Q: The target is Nodulation protein N from Rhizobium leguminosarum bv. viciae.

Target sequence: MHELSLADVPSRIGQELGKSEWITVDQTTIDLFADATHDHQFIHVHPERAAVESPFGGTIAHGFLTLSLLSAMNFSGMPKIREQTMGLNYGLDRVRFMSPVKTGSRVRGRFVLSECQFRGASMLVTTYEVTVEIENENRPALTANWITIIQFDPNDRPKGI

Starting minibinder: DDELTPEERKEYRRLIKKFRKKMDDGDGDEADDAQEIVYNALQFYGGEQLPKVLLKILRKILN

A model of the two together, with the target as the first chain:
């Protein structure tokens, strides 16, 4: 899916709007995130110790790192909204961290539109049920409800909606 | 206080290997349940408490 009109968004409630490209989560990225967030637990940043003492056989991504990838996943996987002038990362509800992302794994996001509501003359508030999948695993890394705002020119507001 | 004794660390490392083998060999509900329990412990406990908590959990789920 490459483009969607603003007027058509409500008709897609309940549908998967997008599926991102795969993203490899490597040790360099994990180390940078650890530095940025001050979480240097050995399960994330000490490969030799993790190989011996982590239950997962090596280092794993921080759960929050995987969550932070939603932005990149949105950019690669979601359709463009024709009338959109701006997008806002508004909030998250009900985030569940379900499976570890081992270093070197690939992850991708799947985005199901669960709600949308026009607000005022120029905003559409959208909620996505997001599943972050791990390649070759049947359990997701995480699930979340992600709330975004699509801004558009008031003159483009669909009539009758 | 949060460190394992030498005997506990030896047991811990042995149970870690056993757990990994169980995860490598299994693909059913029992393996999934065990992984979830261990991953939840990683999210609750950090720093120096983690090996001690994991030792208790691994004793329970692998015996």
């Amino acid at each position: 899916m490459h483009e969607l009109s603003l007027a058509d968004v409500p008709s897609r409630i309940g549908q998967e709007l997008g599926k991102s490209e795969w993203i490899t989560v490597d040790q360099t990225t994990i180390d940078l995130f650890a530095d940025a967030t001050h979480d240097h637990q050995f399960i994330h940043v000490h490969p030799e110790r993790a190989a011996v003492e982590s239950p997962f056989g090596g280092t794993i991504a921080h759960g929050f790192l995987t969550l932070s990838l939603l932005s990149a996943m949105n950019f690669s996987g979601m359709p463009k909204i024709r009338e959109q002038t701006m997008g806002l990362n508004y909030g998250l509800d009900r985030v569940r961290f379900m499976s570890p992302v081992k270093t070197g794994s690939r992850v991708r996001g799947r985005f199901v539109l669960s709600e949308c509501q026009f607000r005022g003359a120029s905003m559409l508030v959208t909620t996505y049920e997001v599943t972050v999948e791990i390649e070759n695993e049947n359990r997701p890394a995480l699930t979340a409800n992600w709330i975004t705002i699509i801004q558009f020119d008031p003159n483009d507001r669909p009539k009758g909606i | 206080d949060d460190e394992l004794t030498p005997e506990e660390r030896k047991e811990y490392r042995r149970l870690i290997k056993k757990f990994r083998k169980k995860m490598d060999d299994g693909d059913g509900d029992e393996a999934d349940d065990a992984q979830e329990i261990v991953y939840n412990a990683l999210q609750f406990y950090g720093g120096e408490q983690l090996p001690k908590v994991l030792l208790k959990i691994l004793r329970k789920i692998l015996n």

A: All structures and binding outcomes here are computational predictions, and none has been measured.

Q: What does L42M/P51L do in the binder?

A: The modelled interface improves, and this becomes the parent sequence. Met42, in helix 2, keeps leucine's contacts with target Ile43 and Phe56 and adds Pro55. In helix 3, Pro51 only grazed target Arg49, whereas Leu51 rests against target Phe42. Fuller coverage of this nonpolar surface probably helps, though either mutation could be responsible.

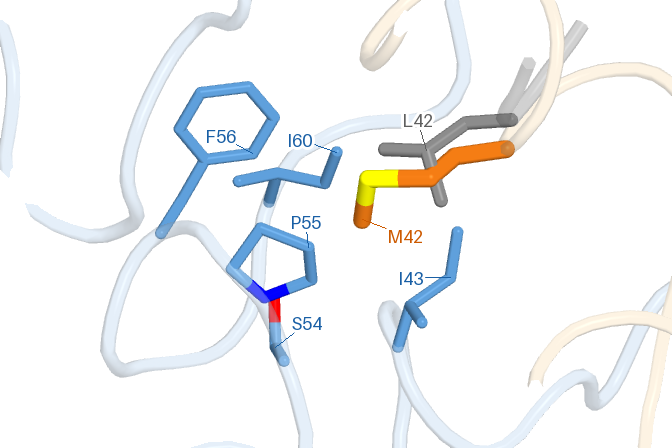
L42M near target Ile43, Pro55 and Phe56, with the old side chain gray, the new one orange and target residues blue. In every panel, a dashed line is a polar contact in that particular model; the text goes by what most predictions agree on, which may be fewer bonds.

Q: What about R13N/E36L?

A: The modelled interface deteriorates, so both are dropped. Asn13, in helix 1, loses arginine's contact with target Val52 and its salt bridge to Glu53. Leu36, in helix 2, still meets target Met98 but cannot pair with Arg139. Removing two charge pairs is a plausible cause.

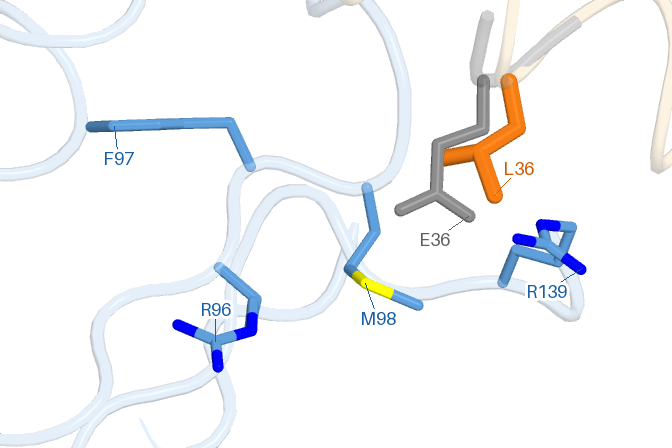
E36L beside target Arg96, Met98 and Arg139.

Q: How does Q35I/F44K fare?

A: There is little change, and the parent sequence stays. Ile35 keeps glutamine's contact with target Phe56 but gives up Pro100 and a hydrogen bond to Ser99. Binder loop position 44 has no stable contact with either side chain.

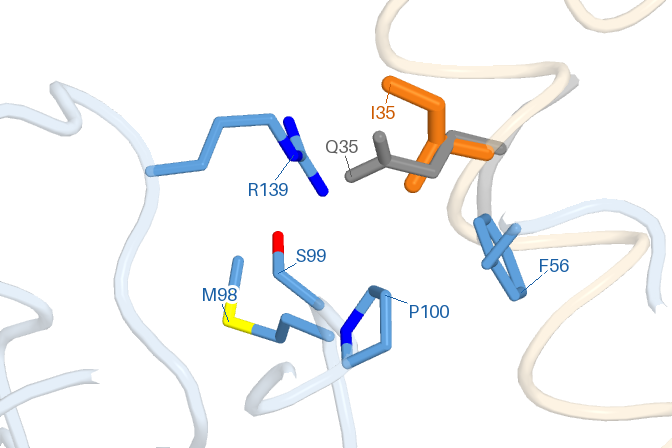
Q35I with target Phe56, Ser99 and Pro100.

Q: And Y12I/Y39F/Q43H?

A: This trial makes the modelled interface deteriorate and is set aside. Binder Phe39 and His43 keep their predecessors' contacts. Tyr12, however, lay against target Glu53 and hydrogen-bonded to its backbone, and the shorter Ile12 does neither. Binder Arg20 also loses bonds to the target backbone, so the damage may lie along helix 1.

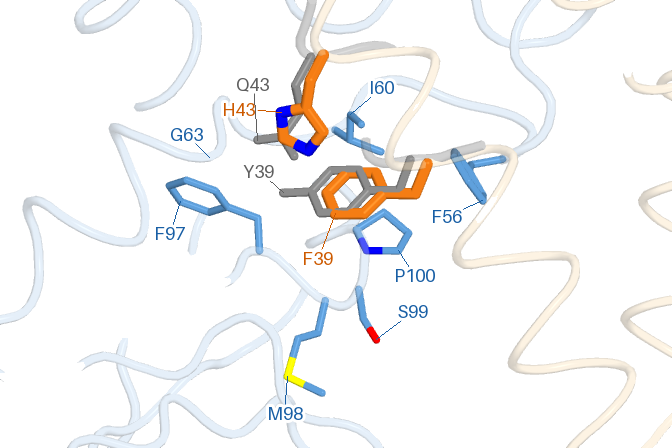
Y39F/Q43H among target Phe56, Ile60, Phe97 and Pro100.

Q: What happens with Y39W/Q43T?

A: The modelled interface deteriorates, and neither is kept. Trp39 covers the same target patch as tyrosine and adds a hydrogen bond to the backbone of Phe97, a residue that Thr43 reaches less well than glutamine did. Binder Ile16, Phe19 and Gln35 each lose some packing, perhaps because the larger ring shifts the fit.

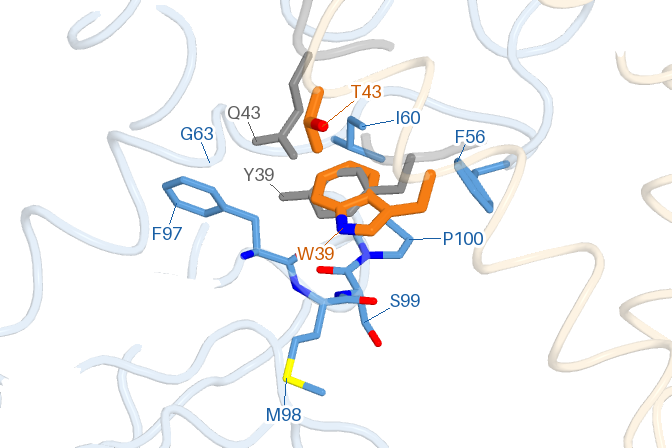
Y39W/Q43T with target Phe56, Phe97 and Met98.

Q: What comes of G28S/D33K?

A: The modelled interface improves, and both enter the parent sequence. The contacts do not explain why, since neither Ser28 in the binder's loop nor Lys33 in helix 2 steadily touches the target, and Asp33 only brushed target Arg139. An effect on the binder's own fold is possible.

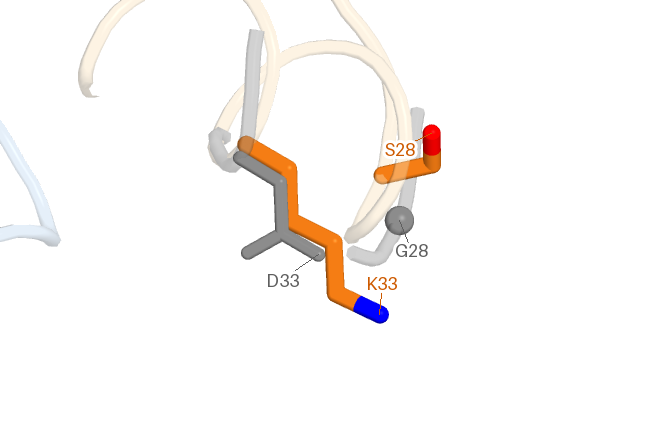
G28S/D33K, with no target residue near enough to draw.

Q: How about F19G/E36K/Q43N?

A: Together they make the modelled interface deteriorate, so the parent sequence stands. Gly19 removes a ring that covered target Pro55 and Phe56. Lys36 loses target Met98 and Arg139, putting a positive charge where a negative one was paired. The shorter Asn43 loses glutamine's hydrogen bond to the backbone of target Gly63. Any of these could contribute.

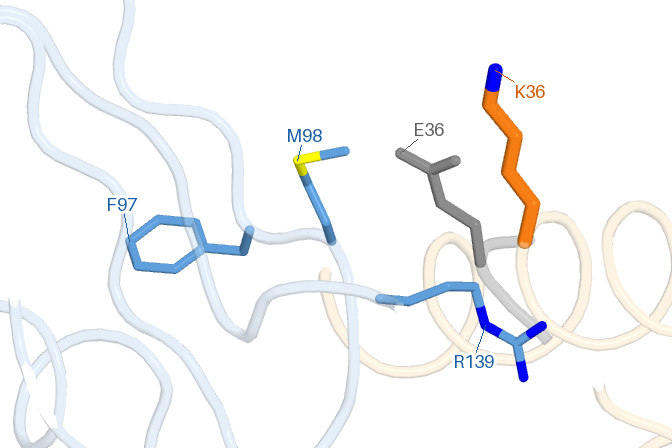
E36K near target Phe97, Met98 and Arg139.

Q: What does E36Q/Q43F/Y45T give?

A: The modelled interface holds about level, and nothing is adopted. Gln36 trades the salt bridge to target Arg139 for a hydrogen bond and also bonds to the backbone of target Phe97, suggesting that a neutral polar group can serve here. Phe43 loses the contacts with target Gly63 and Phe97, while Thr45, like tyrosine, only skims target Gln41.

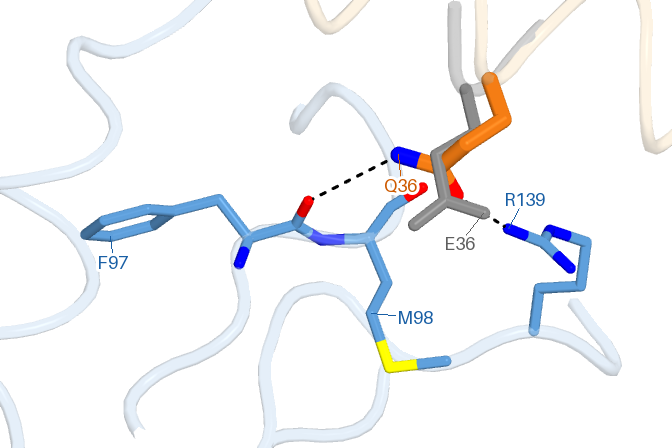
E36Q alongside target Phe97, Met98 and Arg139.

Q: And Q35I/F44Y?

A: The result is about the same, leaving the parent sequence in place. Ile35 again keeps target Phe56 while losing Ser99 and Pro100, and Tyr44 finds no lasting partner. Binder Gln35's hydrogen bond therefore looks dispensable.

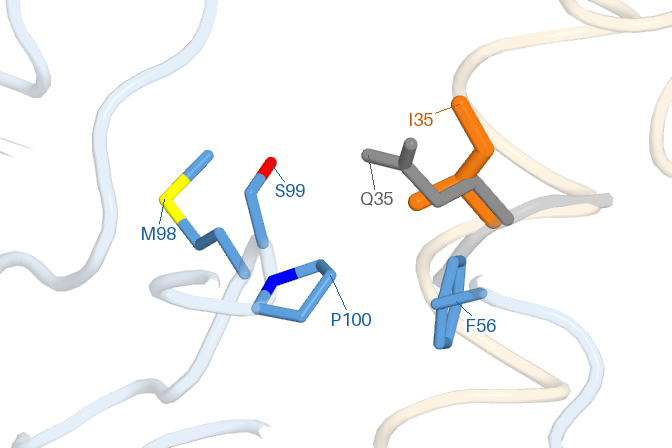
Q35I next to target Phe56, Ser99 and Pro100.

Q: What is the effect of R9V/R13L/D32E?

A: The modelled interface is essentially unchanged, and none carries forward. Both binder arginines lose their salt bridges to target Glu53, but Val9 also removes a positive charge near target Arg49, which may compensate. Glu32 stays against target Arg139 and adds a hydrogen bond through its own backbone. This hints that binder position 36 mattered more in R13N/E36L.

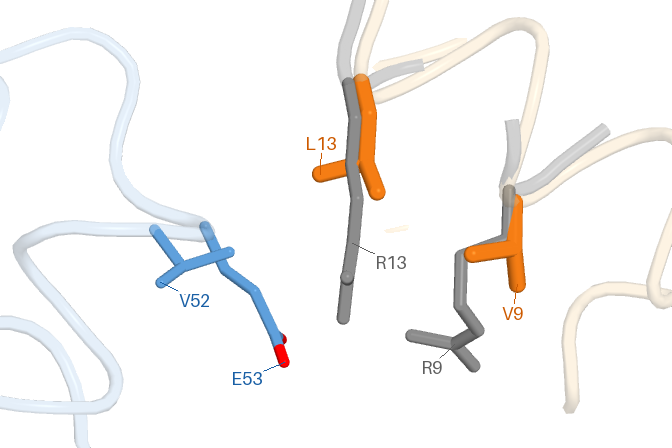
R9V/R13L with target Val52 and Glu53.

Q: How does Y45Q/L51K compare?

A: It roughly matches the parent sequence, which is retained. Gln45's backbone bonds to target Gln41. Lys51 exchanges leucine's contact with target Phe42 for a salt bridge to Glu53, close to the like-charged Arg49. Binder Arg9 meanwhile loses its own bridge to that glutamate, so gains and losses may cancel.

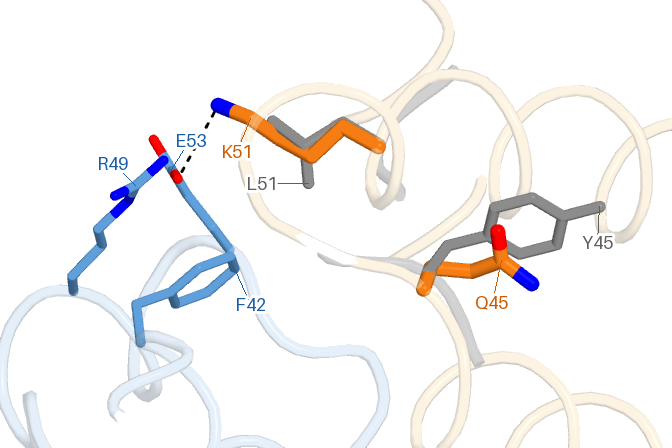
Y45Q/L51K with target Phe42, Arg49 and Glu53.

Q: What about R20Y/Y39N?

A: The modelled interface deteriorates sharply, and both are discarded. Binder Arg20 hydrogen-bonded to the backbone of target Ala51, Val52 and Ser54, whereas Tyr20 simply leans on target Phe56 and Gly57. The small Asn39 loses tyrosine's reach to target Ile60, Phe97 and Met98. A polar anchor and an aromatic one seem to go at once.

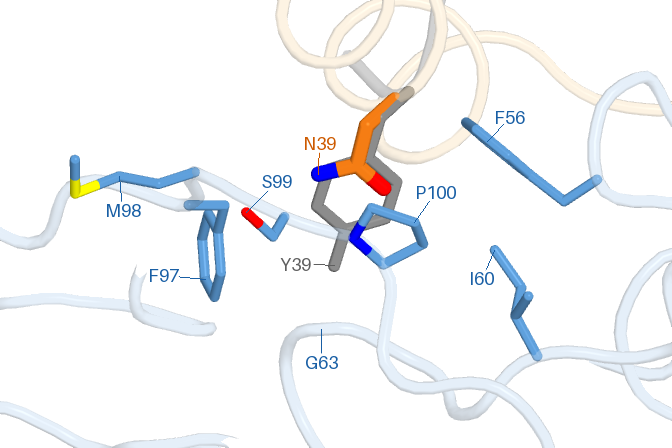
Y39N among target Phe56, Ile60, Phe97 and Met98.

Q: What follows from Y12K/Q43L?

A: The modelled interface deteriorates, so the parent sequence remains. Lys12 hardly reaches target Glu53 despite its opposite charge, and tyrosine's hydrogen bond is gone. Leu43 touches target Gly63 and Phe97 but loses the bond to the former. Since the Q43F variant tolerated losing that bond, binder position 12 is the likelier cause.

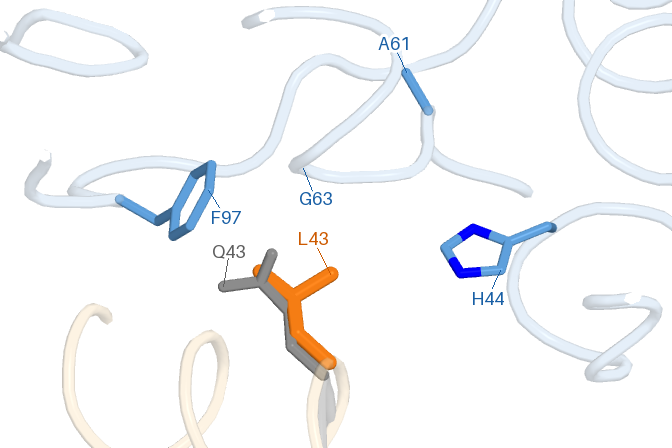
Q43L beside target Gly63 and Phe97.

Q: And G26D/D27P/G46K?

A: The modelled interface improves slightly, and all three loop mutations join the parent sequence. Lys46 lies against target Gln41, which glycine only grazed. Binder positions 26 and 27 have no stable target contact before or after, although proline might stiffen their loop. The individual effects cannot be separated.

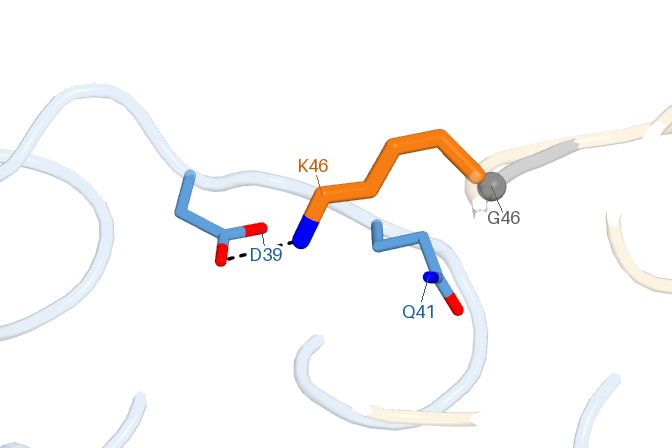
G46K near target Asp39 and Gln41.

Q: How does R14E/R20N turn out?

A: With this pair the modelled interface deteriorates, and neither stays. Binder position 14 is off the interface either way. Asn20 bonds to the backbone of target Pro55 in place of arginine's bonds to Ala51 and Ser54. As with R20Y, arginine's combination of length and several hydrogen-bond donors appears hard to replace.

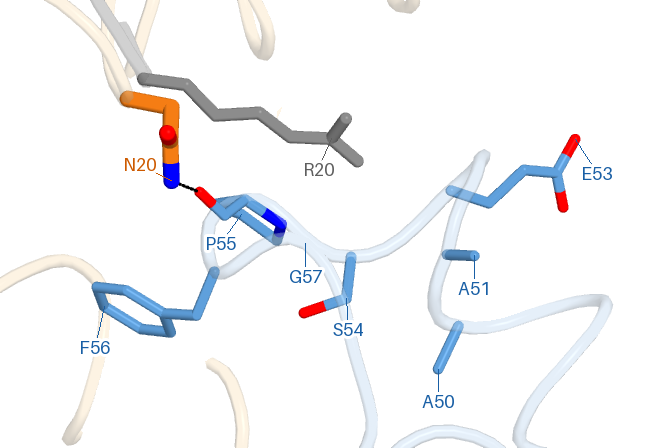
R20N with target Ala51, Ser54 and Pro55.

Q: What does I16V/K46P do?

A: The modelled interface improves, giving a new parent sequence. Yet both residues touch less: Val16 only skims target Val52 through Pro55, where isoleucine pressed on Glu53 and Pro55, and Pro46 eases away from target Gln41. Binder Leu50 now meets that glutamine. The contacts give no clear reason, though a firmer loop or an easier fit of helix 1 is conceivable.

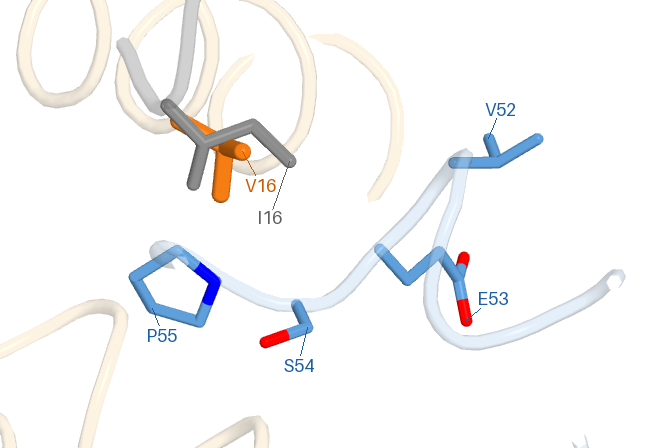
I16V facing target Val52, Glu53, Ser54 and Pro55.

Q: What happens with Y12L/E36I?

A: The modelled interface deteriorates greatly, and the pair is rejected. Leu12 loses tyrosine's hold on target Glu53. In the parent sequence, Glu36 pairs with both target Arg96 and Arg139 and touches Met98, while Ile36 merely rests on that second arginine. A nonpolar side chain seems poorly suited to this positive patch.

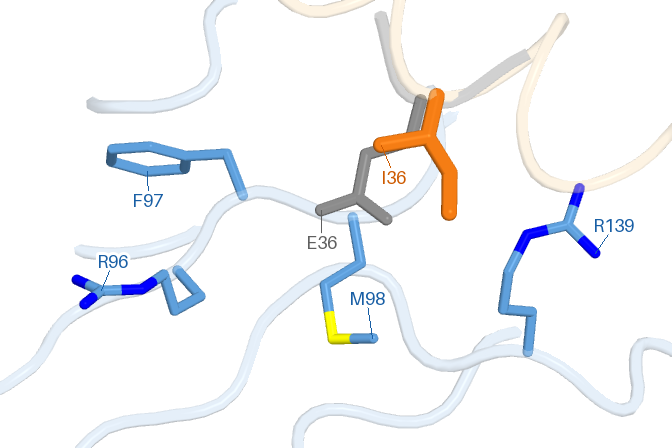
E36I near target Arg96, Met98 and Arg139.

Q: How about D2E/D32A?

A: The modelled interface deteriorates, so these are left out. Binder position 2 has no lasting contact in either form, and Ala32 still touches target Arg139. Losing a negative charge near that arginine may matter, as may binder Glu48 approaching target Glu53, but the contacts leave the cause uncertain.

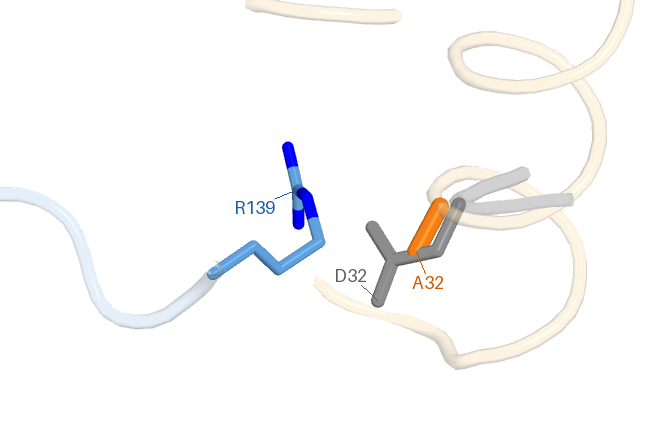
D32A beside target Arg139.

Q: And Y12L/M42L?

A: Here the modelled interface deteriorates, and the parent sequence is kept. Leu12 again loses target Glu53. Leu42 retains only target Pro55, whereas the longer, flexible methionine also reached Ile43 and Phe56. Both losses may contribute.

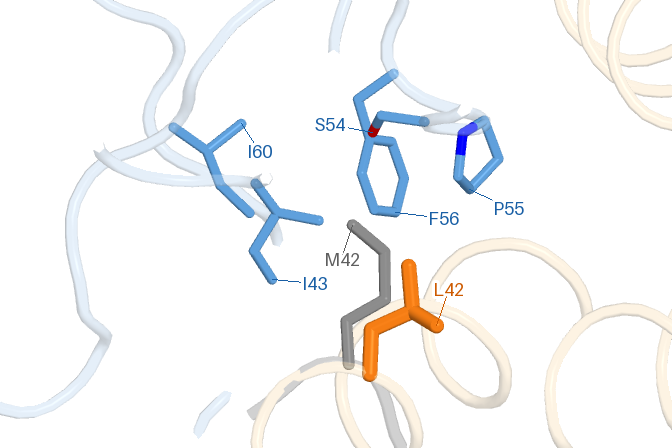
M42L with target Ile43, Pro55 and Phe56.

Q: Which design is best overall?

A: It carries I16V/G26D/D27P/G28S/D33K/L42M/G46P/P51L. Its modelled interface improves greatly on the start and is predicted with confidence.

Final sequence: DDELTPEERKEYRRLVKKFRKKMDDDPSDEADKAQEIVYNAMQFYPGEQLLKVLLKILRKILN

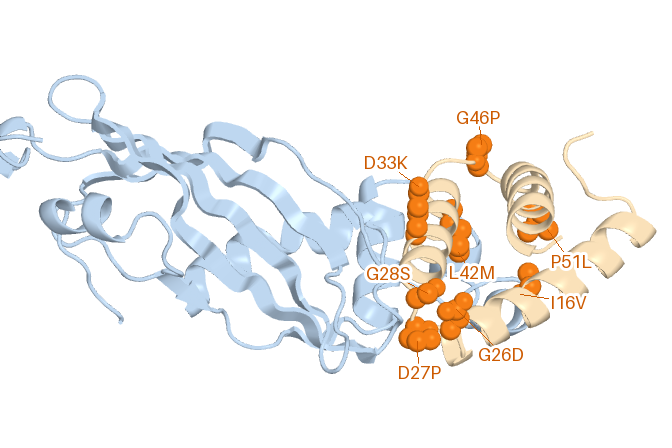
The final complex, with the target pale blue, the binder pale orange and side chains that differ from the start as orange spheres.

Q: What does this target want from a binder?

A: The predictions favor a nonpolar center over target Pro55 and Phe56, supplied by binder Phe19, Val38 and Met42, with Leu51 reaching target Phe42. Binder Tyr39 spans target Phe56, Ile60 and Phe97 through Pro100. Around this center they favor side chains that hydrogen-bond to the target backbone: Tyr12 to target Glu53, and Arg20 to the stretch from target Ala50 to Ser54. Near target Arg96 and Arg139, they favor glutamate, or possibly glutamine, at binder position 36 and an acidic residue at 32.

They disfavor variants that replace binder Tyr12, Arg20 or Tyr39, strip the ring from position 19, or put a nonpolar or positive residue at 36. Binder positions 9, 35, 44 and 45 look more tolerant. Every trial combines mutations, so these preferences for single positions remain inferences.